User: What surface of the target does this binder cover?

Advisor: It covers a stretch of beta sheet and the adjoining loops on a lipocalin-like domain-containing protein from Flavobacteriales. All structures and binding outcomes here are computational estimates, not measurements.

User: Here are the sequences.

Target: MRNNFILILLSTLLLSCGNDDSSNPNNTVNLVGQWKITQRTIDGNENPLGECEPFSTYTYIENGTYSELHYTADANTECLDNPSIEFNGTWQKNSETSYSFTNSNDETSEFLIEFNSNNSFTKTFSTLSNPNDPIIQTITEKFIRIE

Starting minibinder: GKSARERLSDLFIELVKEVRDDEISVEEAADELKEFIEDNGFPPVSRQWLEIIIYEFSRDPDFDERVEEAKRR

Backbone model:
């Protein structure tokens, strides 16, 4: 019997050292808090935010709930007086970059979230373009933490 | 017949009009659109974003004109 089995076993023990993030509290970044959108790209191209979109708020709470208030781009009046769309529900961190958001109808959306720092992240997802010529587009949005 | 993409366009337009006219909710419209996308082999899209874009187009006062203009191209 060669000693390679023992070395392989020791190597696999070192390499198989758990990466269970749920048991390791060493986080330098955290989604919990309030955030504002600052930038959007569509298929890698910068796309201007609507005039009222900077007033939108994105709140993620430590108890696993979330609330997002989206203001539309069409501002015929004061932005905060415009109708908004609100999303509420629960959120869960699945991995370092995967987060799930579940609404009141038990529908879950999964997003790629990548932190630039504890105060900035990007969120990536796909959407349809417009009703007259619908194509699938990749959206990346950048967020900063509200002070 | 119509391609899957053309049928997607027709459905998307119809759902926007129905939401605009308070015939269905944005959530119901997004569910129908997402189901069509999945059933017809399109790449998956964010359910949350379907609500946002349906809502935004349903508030466009020129939506019918944009649809008619697109038909002429």
């Amino acid at each position: 019997m060669r000693n390679n089995f023992i070395l392989i076993l020791l190597s696999t023990l070192l390499l198989s050292c758990g990466n269970d993030d749920s048991s390791n509290p060493n986080n330098t970044v955290n989604l919990v808090g309030q955030w504002k959108i600052t930038q959007r790209t569509i298929d890698g191209n910068e796309n201007p935010l609507g005039e009222c979109e900077p007033f939108s708020t994105y709140t993620y709470i430590e108890n696993g709930t979330y609330s997002e208030l989206h203001y539309t781009a069409d501002a015929n009046t004061e932005c905060l007086d415009n109708p908004s769309i609100e999303f509420n529900g629960t959120w869960q961190k699945n991995s370092e970059t995967s987060y799930s958001f579940t609404n009141s109808n038990d529908e879950t959306s999964e997003f790629l979230i990548e932190f630039n720092s504890n105060n900035s992240f990007t969120k990536t997802f796909s959407t349809l373009s417009n009703p007259n010529d619908p194509i699938i587009q990749t959206i990346t949005e950048k967020f900063i933490r509200i002070e | 017949g119509k391609s899957a993409r053309e049928r997607l366009s027709d459905l998307f337009i119809e759902l926007v009009k129905e939401v605009r006219d308070d015939e269905i909710s944005v959530e119901e419209a997004a569910d129908e659109l997402k189901e069509f996308i999945e059933d017809n082999g399109f790449p998956p899209v964010s359910r949350q974003w379907l609500e946002i874009i349906i809502y935004e187009f349903s508030r466009d006062p020129d939506f019918d004109e944009r649809v008619e203009e697109a038909k002429r191209r």

Each mutant builds on the parent, the best design so far. Suppose I introduce Phe12Tyr/Gln48Tyr/Tyr55His. What happens to binding?

Advisor: Predicted binding drops sharply. In the binder's first helix, Tyr12 adds a hydrogen bond to the target's Ser129 backbone. In its third, Tyr48 keeps glutamine's bond to target Glu68 and reaches Phe111, while His55 trades target Thr72 for Ser84. These mostly added contacts don't explain the drop.

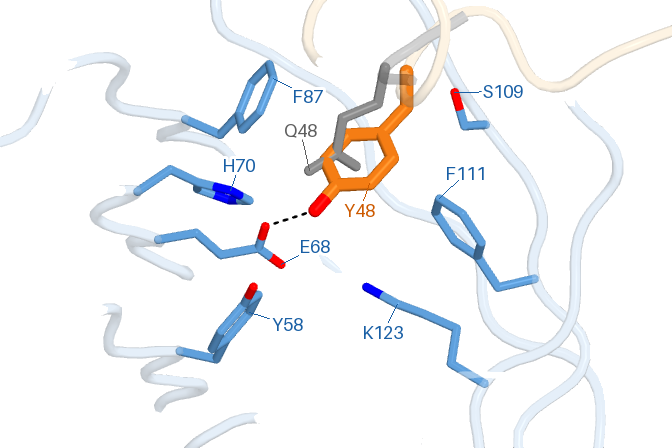
Gln48Tyr near target Glu68, Phe87 and Phe111, with the old side chain gray, the new one orange and target residues blue. Here and below, any dashes link polar atoms that lie close in one sampled model; only those that persist from model to model count as bonds in the text.

User: If the parent acquires Phe12Tyr/Ile52Leu, which way does binding move?

Advisor: Far downward, the prediction says. Tyr12 again bonds to target Ser129. Leu52, in the third helix, keeps isoleucine's contacts with target His70 and Phe87 and adds Ile85. Leucine's different branching may fit the sheet poorly, but neither swap is tested alone.

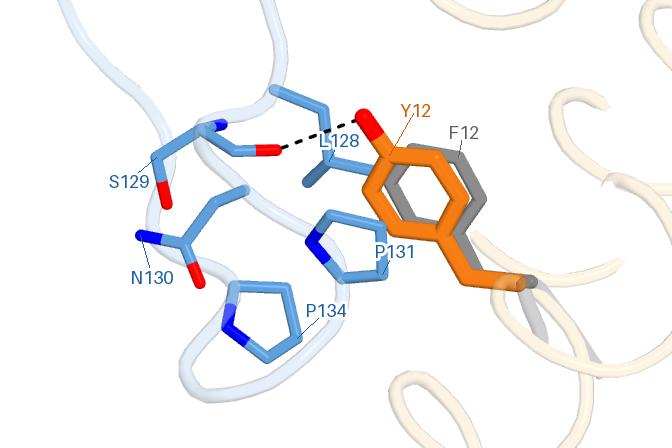
Phe12Tyr beside target Leu128, Ser129 and Pro131.

User: I need something at least as good as the parent. Does Gln48Tyr/Tyr55His clear that bar?

Advisor: No, it is predicted to fall far short. Tyr48 gains target Phe111 and His55 loses Thr72. The whole binder shifts, separating its Ile52 from target His70 and its Leu8 from Leu128. So this pair does poorly even without Phe12Tyr.

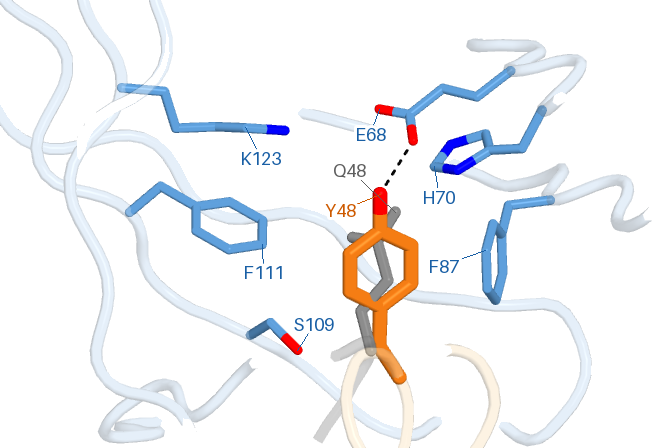
Gln48Tyr among target Glu68, Phe87 and Phe111.

User: How does Phe12Tyr/Glu27Gln/Gln48Tyr rank against the parent?

Advisor: Far below it in predicted binding. Position 27, in the second helix, goes from no lasting contact to grazing target Asn105. Both tyrosines add contacts as before, but binder Ile52 loses target His70, perhaps a sign of crowding on the sheet.

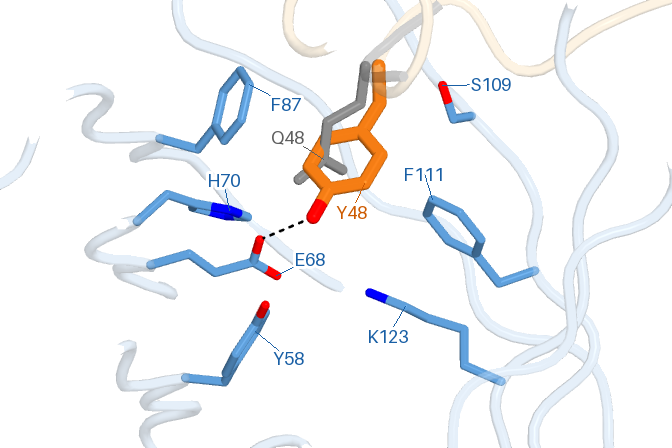
Gln48Tyr facing target Glu68, Phe87 and Ser109.

User: What happens with Gln48Tyr/Phe57Tyr?

Advisor: Predicted binding decreases. Tyr48 hydrogen-bonds to target Lys123 as well as Glu68, and Tyr57, in the third helix, lies against target Asn130 and Pro131 as phenylalanine does. However, binder Ile37 loses target Leu128, and Val45 loses Ser126.

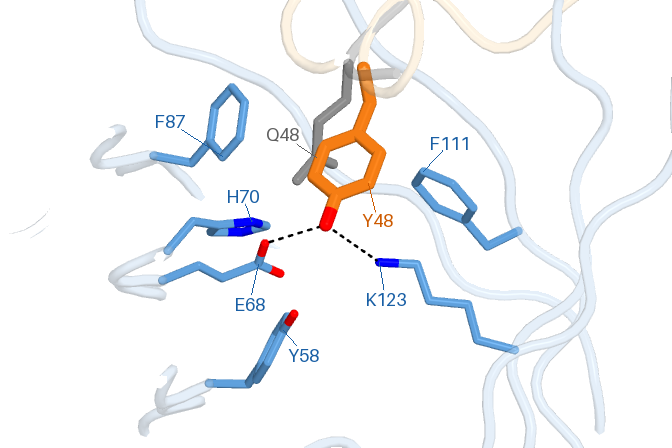
Gln48Tyr near target Glu68 and Lys123.

User: Where would Phe57Tyr/Arg66Gln take binding?

Advisor: Upward, by the prediction, so this becomes the parent. Tyr57 keeps the same target partners, and position 66, in the fourth helix, only brushes target Asn132 either way. Binder Trp49 gains a hydrogen bond to target Thr127, but the previous mutant has that too, so the cause is unclear.

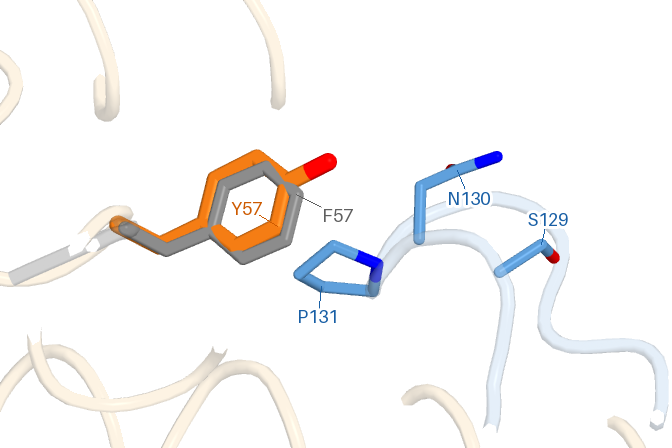
Phe57Tyr beside target Asn130 and Pro131.

User: Does Phe12Tyr/Gln48Tyr/Ala70Tyr at least match the new parent?

Advisor: No, it is expected to fall short. Tyr12 adds its Ser129 bond, Tyr48 reaches target Lys123 and His70, and the binder's Tyr70, in the fourth helix, extends from target Asn132 to Asp133. Again, extra contacts don't account for the result.

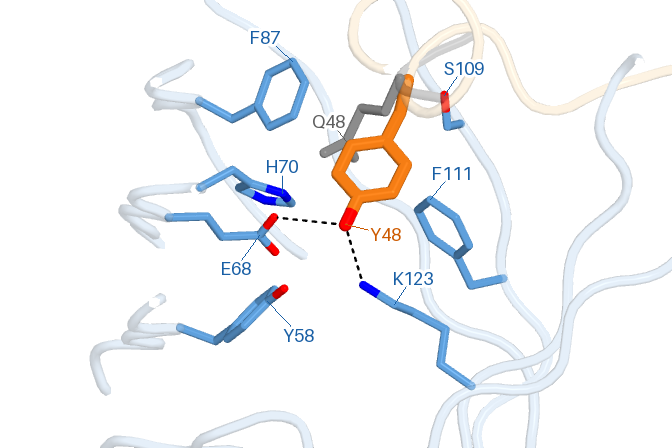
Gln48Tyr among target Glu68, His70 and Lys123.

User: Where does Ser9Phe/Phe63Ile rank?

Advisor: Far below the parent, with no reliable binding arrangement predicted. In the parent, Ser9 of the first helix hydrogen-bonds to the target's Pro131 backbone, and Phe63 of the fourth rests against that proline. Phenylalanine cannot make serine's bond, and isoleucine has less reach, so either swap could be responsible.

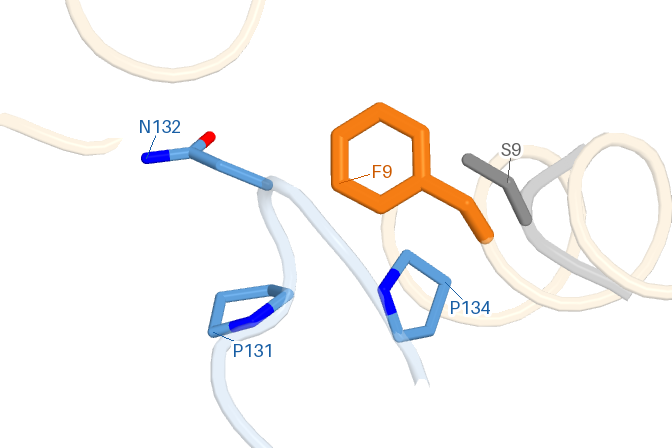
Ser9Phe by target Pro131, Asn132 and Pro134.

User: Suppose I introduce Ile13Phe/Glu27Gln/Gln48Tyr. What does binding do?

Advisor: It falls steeply in the model. Position 13, in the first helix, leaves target Pro131 for Asn132, Tyr48 bonds to Lys123 instead of Glu68, and Gln27 stays clear of the target. The binder shifts, and its Leu8 and Phe12 lose target Leu128. The larger ring at 13 may dislodge that helix.

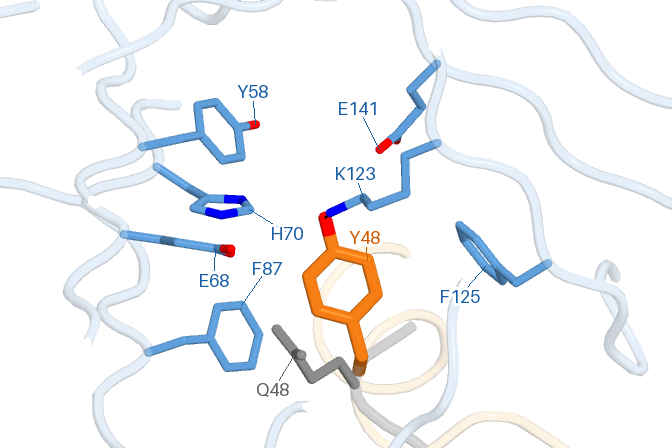
Gln48Tyr near target His70, Lys123 and Phe125.

User: Which way does Ser9Tyr/Val45Asn move it?

Advisor: Far downward, and the prediction finds no trustworthy placement. The parent's Val45, in a loop, nestles against target Ser126, Thr127 and Ile136, where polar asparagine may fit poorly. Both mutants with a ring at 9 lack a dependable fit, suggesting that space is tight, though each carries another swap.

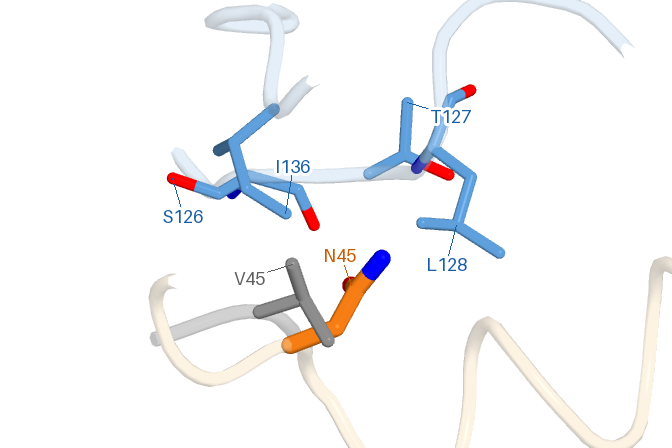
Val45Asn by target Ser126, Thr127 and Ile136.

User: Is Asp31Asn/Gln48Arg as good as the parent?

Advisor: No, it is predicted to be much weaker. Asn31, in the second helix, removes a negative charge near target Glu107, and Arg48 forms a salt bridge with target Glu68. But the arginine also sits near positive Lys123 and among the target's aromatic rings, which may cost more than the bridge returns.

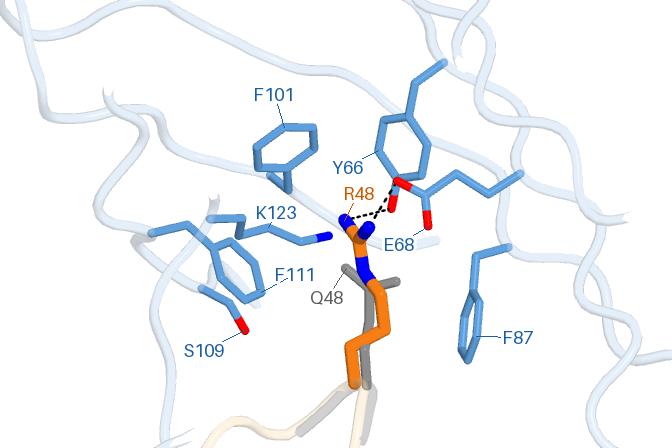
Gln48Arg among target Tyr66, Glu68, Phe101 and Lys123.

User: How does Phe12Tyr/Gln48Tyr/Trp49Ala rank?

Advisor: Above the parent in predicted binding, and all three swaps carry forward. Ala49 gives up tryptophan's contact with target Arg40 and its bond to Thr127, yet still touches Phe125 and Thr127. Tyr48 bonds to target Glu68 and Lys123 and lies among His70, Phe87, Phe111 and Phe125, while Tyr12 bonds to Ser129. Every earlier Tyr48 mutant keeps Trp49 and loses ground, so shrinking that neighbor plausibly lets the tyrosine settle.

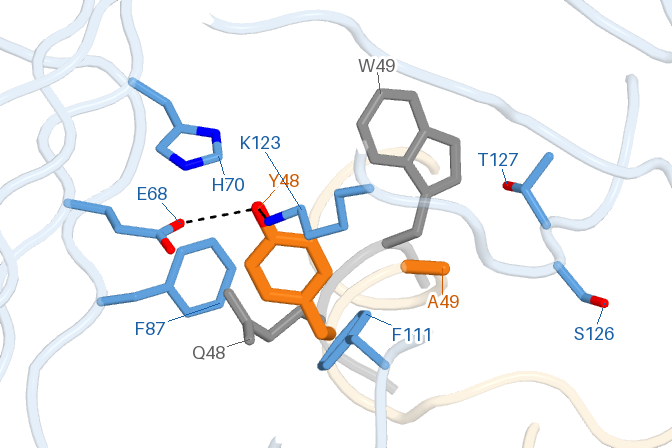
Gln48Tyr/Trp49Ala near target Glu68, Phe87, Lys123 and Thr127.

User: What happens if I add Glu51Arg/Ala70Pro?

Advisor: Predicted binding stays about the same, so the parent stands. Arg51, in the third helix, keeps glutamate's contact with target Phe87 and bonds to the Glu86 backbone, while Pro70 loses target Asn132. The effects may be small or may cancel.

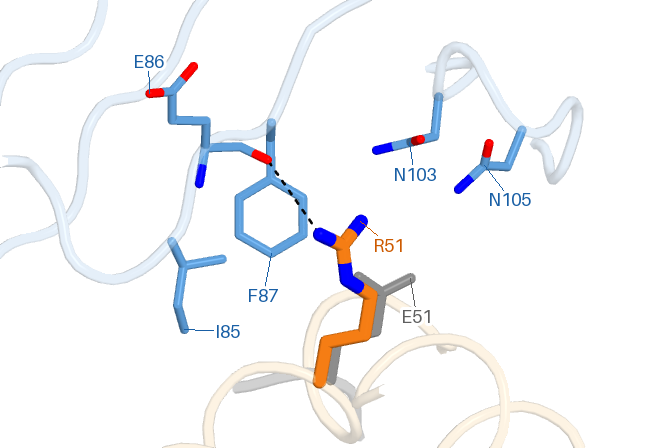
Glu51Arg beside target Glu86 and Phe87.

User: And which direction does Leu50Val/Tyr55Phe go?

Advisor: Downward, the model suggests. Phe55 keeps target Ser84 and Ile85 and adds Thr72 and Pro83. The shorter Val50, in the third helix, no longer reaches target Leu128, and binder Ile53 loses it too. Uncovering that hydrophobic side chain is a plausible cost.

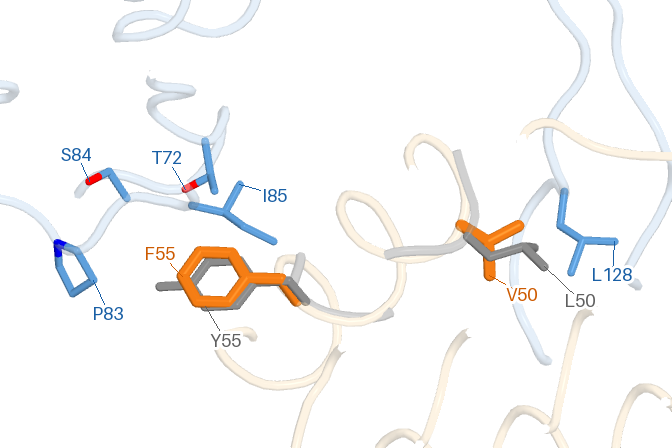
Leu50Val/Tyr55Phe near target Thr72, Ile85 and Leu128.

User: Does Ser46Pro/Ala70Tyr hold up against the parent?

Advisor: Yes, it is predicted to surpass it, and becomes the parent. Where Ser46 only skims the sheet, Pro46 sits against target Phe111, Phe125 and Ser126. Its nonpolar ring suits those phenylalanines and may stiffen the binder's loop. Tyr70 adds target Asp133, and binder Ser9 gains a bond to the Asn132 backbone. Either swap could contribute.

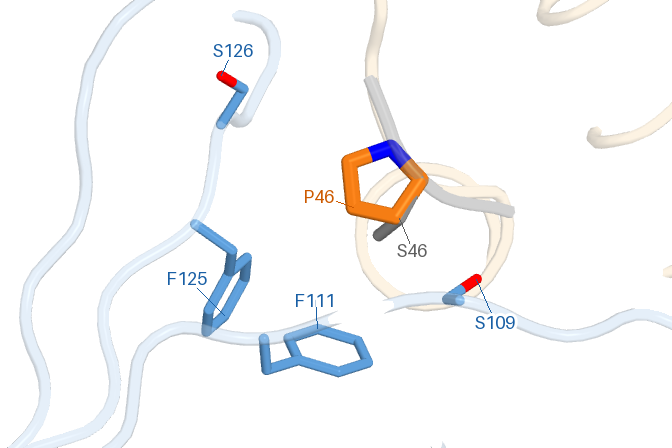
Ser46Pro against target Phe111, Phe125 and Ser126.

User: Where would you rank Pro46Asn/Ile52Met?

Advisor: Far below the parent, as computed. Asn46 hydrogen-bonds to the target backbone at Glu110 and Ser126, and Met52 trades target Ile85 for Thr72. Binder Tyr48 loses target His70 and Lys123. Two more flexible residues may hold it less firmly.

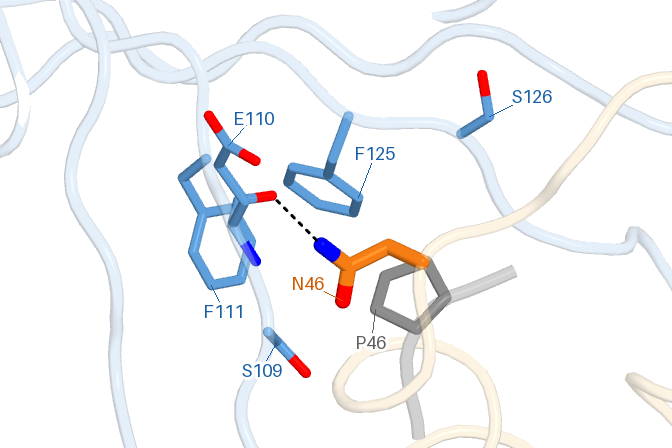
Pro46Asn near target Glu110, Phe111 and Ser126.

User: What does Ile13Val/Tyr57Trp do to binding?

Advisor: It stays roughly put in the prediction, and the parent is kept. Val13 still meets target Pro131, and Trp57 still covers Asn130 and Pro131, so this loop seems to tolerate the resized pair.

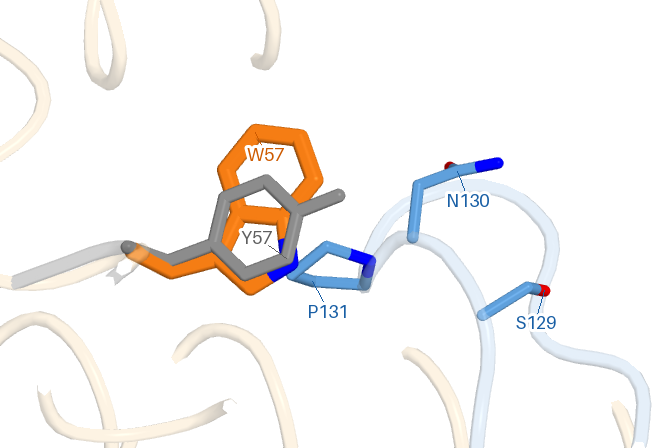
Tyr57Trp beside target Asn130 and Pro131.

User: If the parent acquires Leu8Val/Tyr12His, where does binding go?

Advisor: Sharply downward, by prediction. Val8, in the first helix, keeps leucine's contact with target Pro134. His12 retains only Pro131, losing Leu128, Asn130, Pro134 and the Ser129 bond. The smaller, more polar ring probably cannot span this loop.

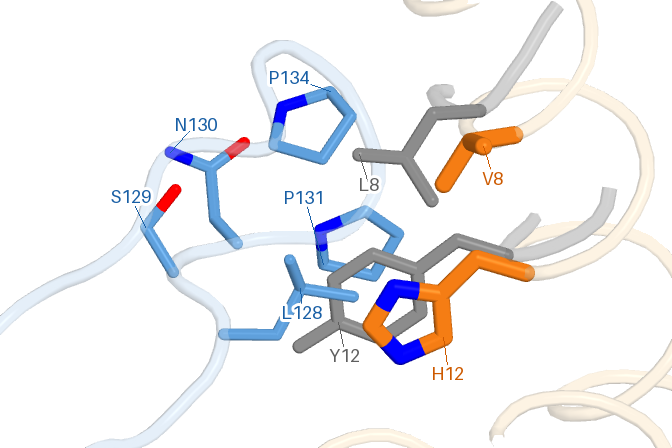
Leu8Val/Tyr12His near target Leu128, Pro131 and Pro134.

User: Which design comes out best overall?

Advisor: The one carrying Phe12Tyr/Ser46Pro/Gln48Tyr/Trp49Ala/Phe57Tyr/Arg66Gln/Ala70Tyr. It is predicted to bind far better than the start, with a confidently modelled interface.

Its sequence: GKSARERLSDLYIELVKEVRDDEISVEEAADELKEFIEDNGFPPVPRYALEIIIYEYSRDPDFDEQVEEYKRR

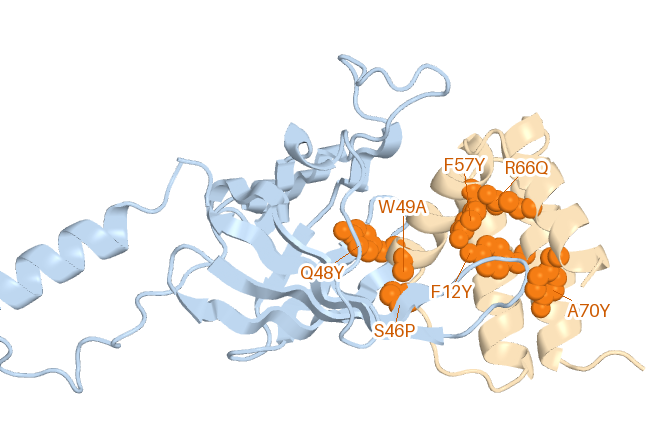
The final complex, with the target pale blue, the binder pale orange and side chains that differ from the start as orange spheres.

User: So what does this target want from a binder?

Advisor: The predictions favor covering two patches, though the swaps come in groups, so single-position preferences are inferences.

On the sheet, they favor binder Tyr48 bridging target Glu68 and Lys123 amid the aromatic rings, paired with a small Ala49. Around it, the binder's Val45, Pro46 and Ile52 supply compact nonpolar surfaces, and its Arg47 pairs with target Glu107.

Along the target's stretch from Leu128 to Pro134, they favor a large ring such as Tyr12, an aromatic at 57, and leucine at 50 to reach Leu128. Binder Ser9 bonds to the backbone, Ile13 and Phe63 flank target Pro131, and Arg5 pairs with target Asp133.

They disfavor mutants with rings at binder positions 9 or 13, histidine at 12 or 55, asparagine at 45 or 46, leucine or methionine at 52, and arginine or tyrosine at 48 beside Trp49. Extra contacts alone are a poor guide here, and neighboring side chains seem to need room to fit together.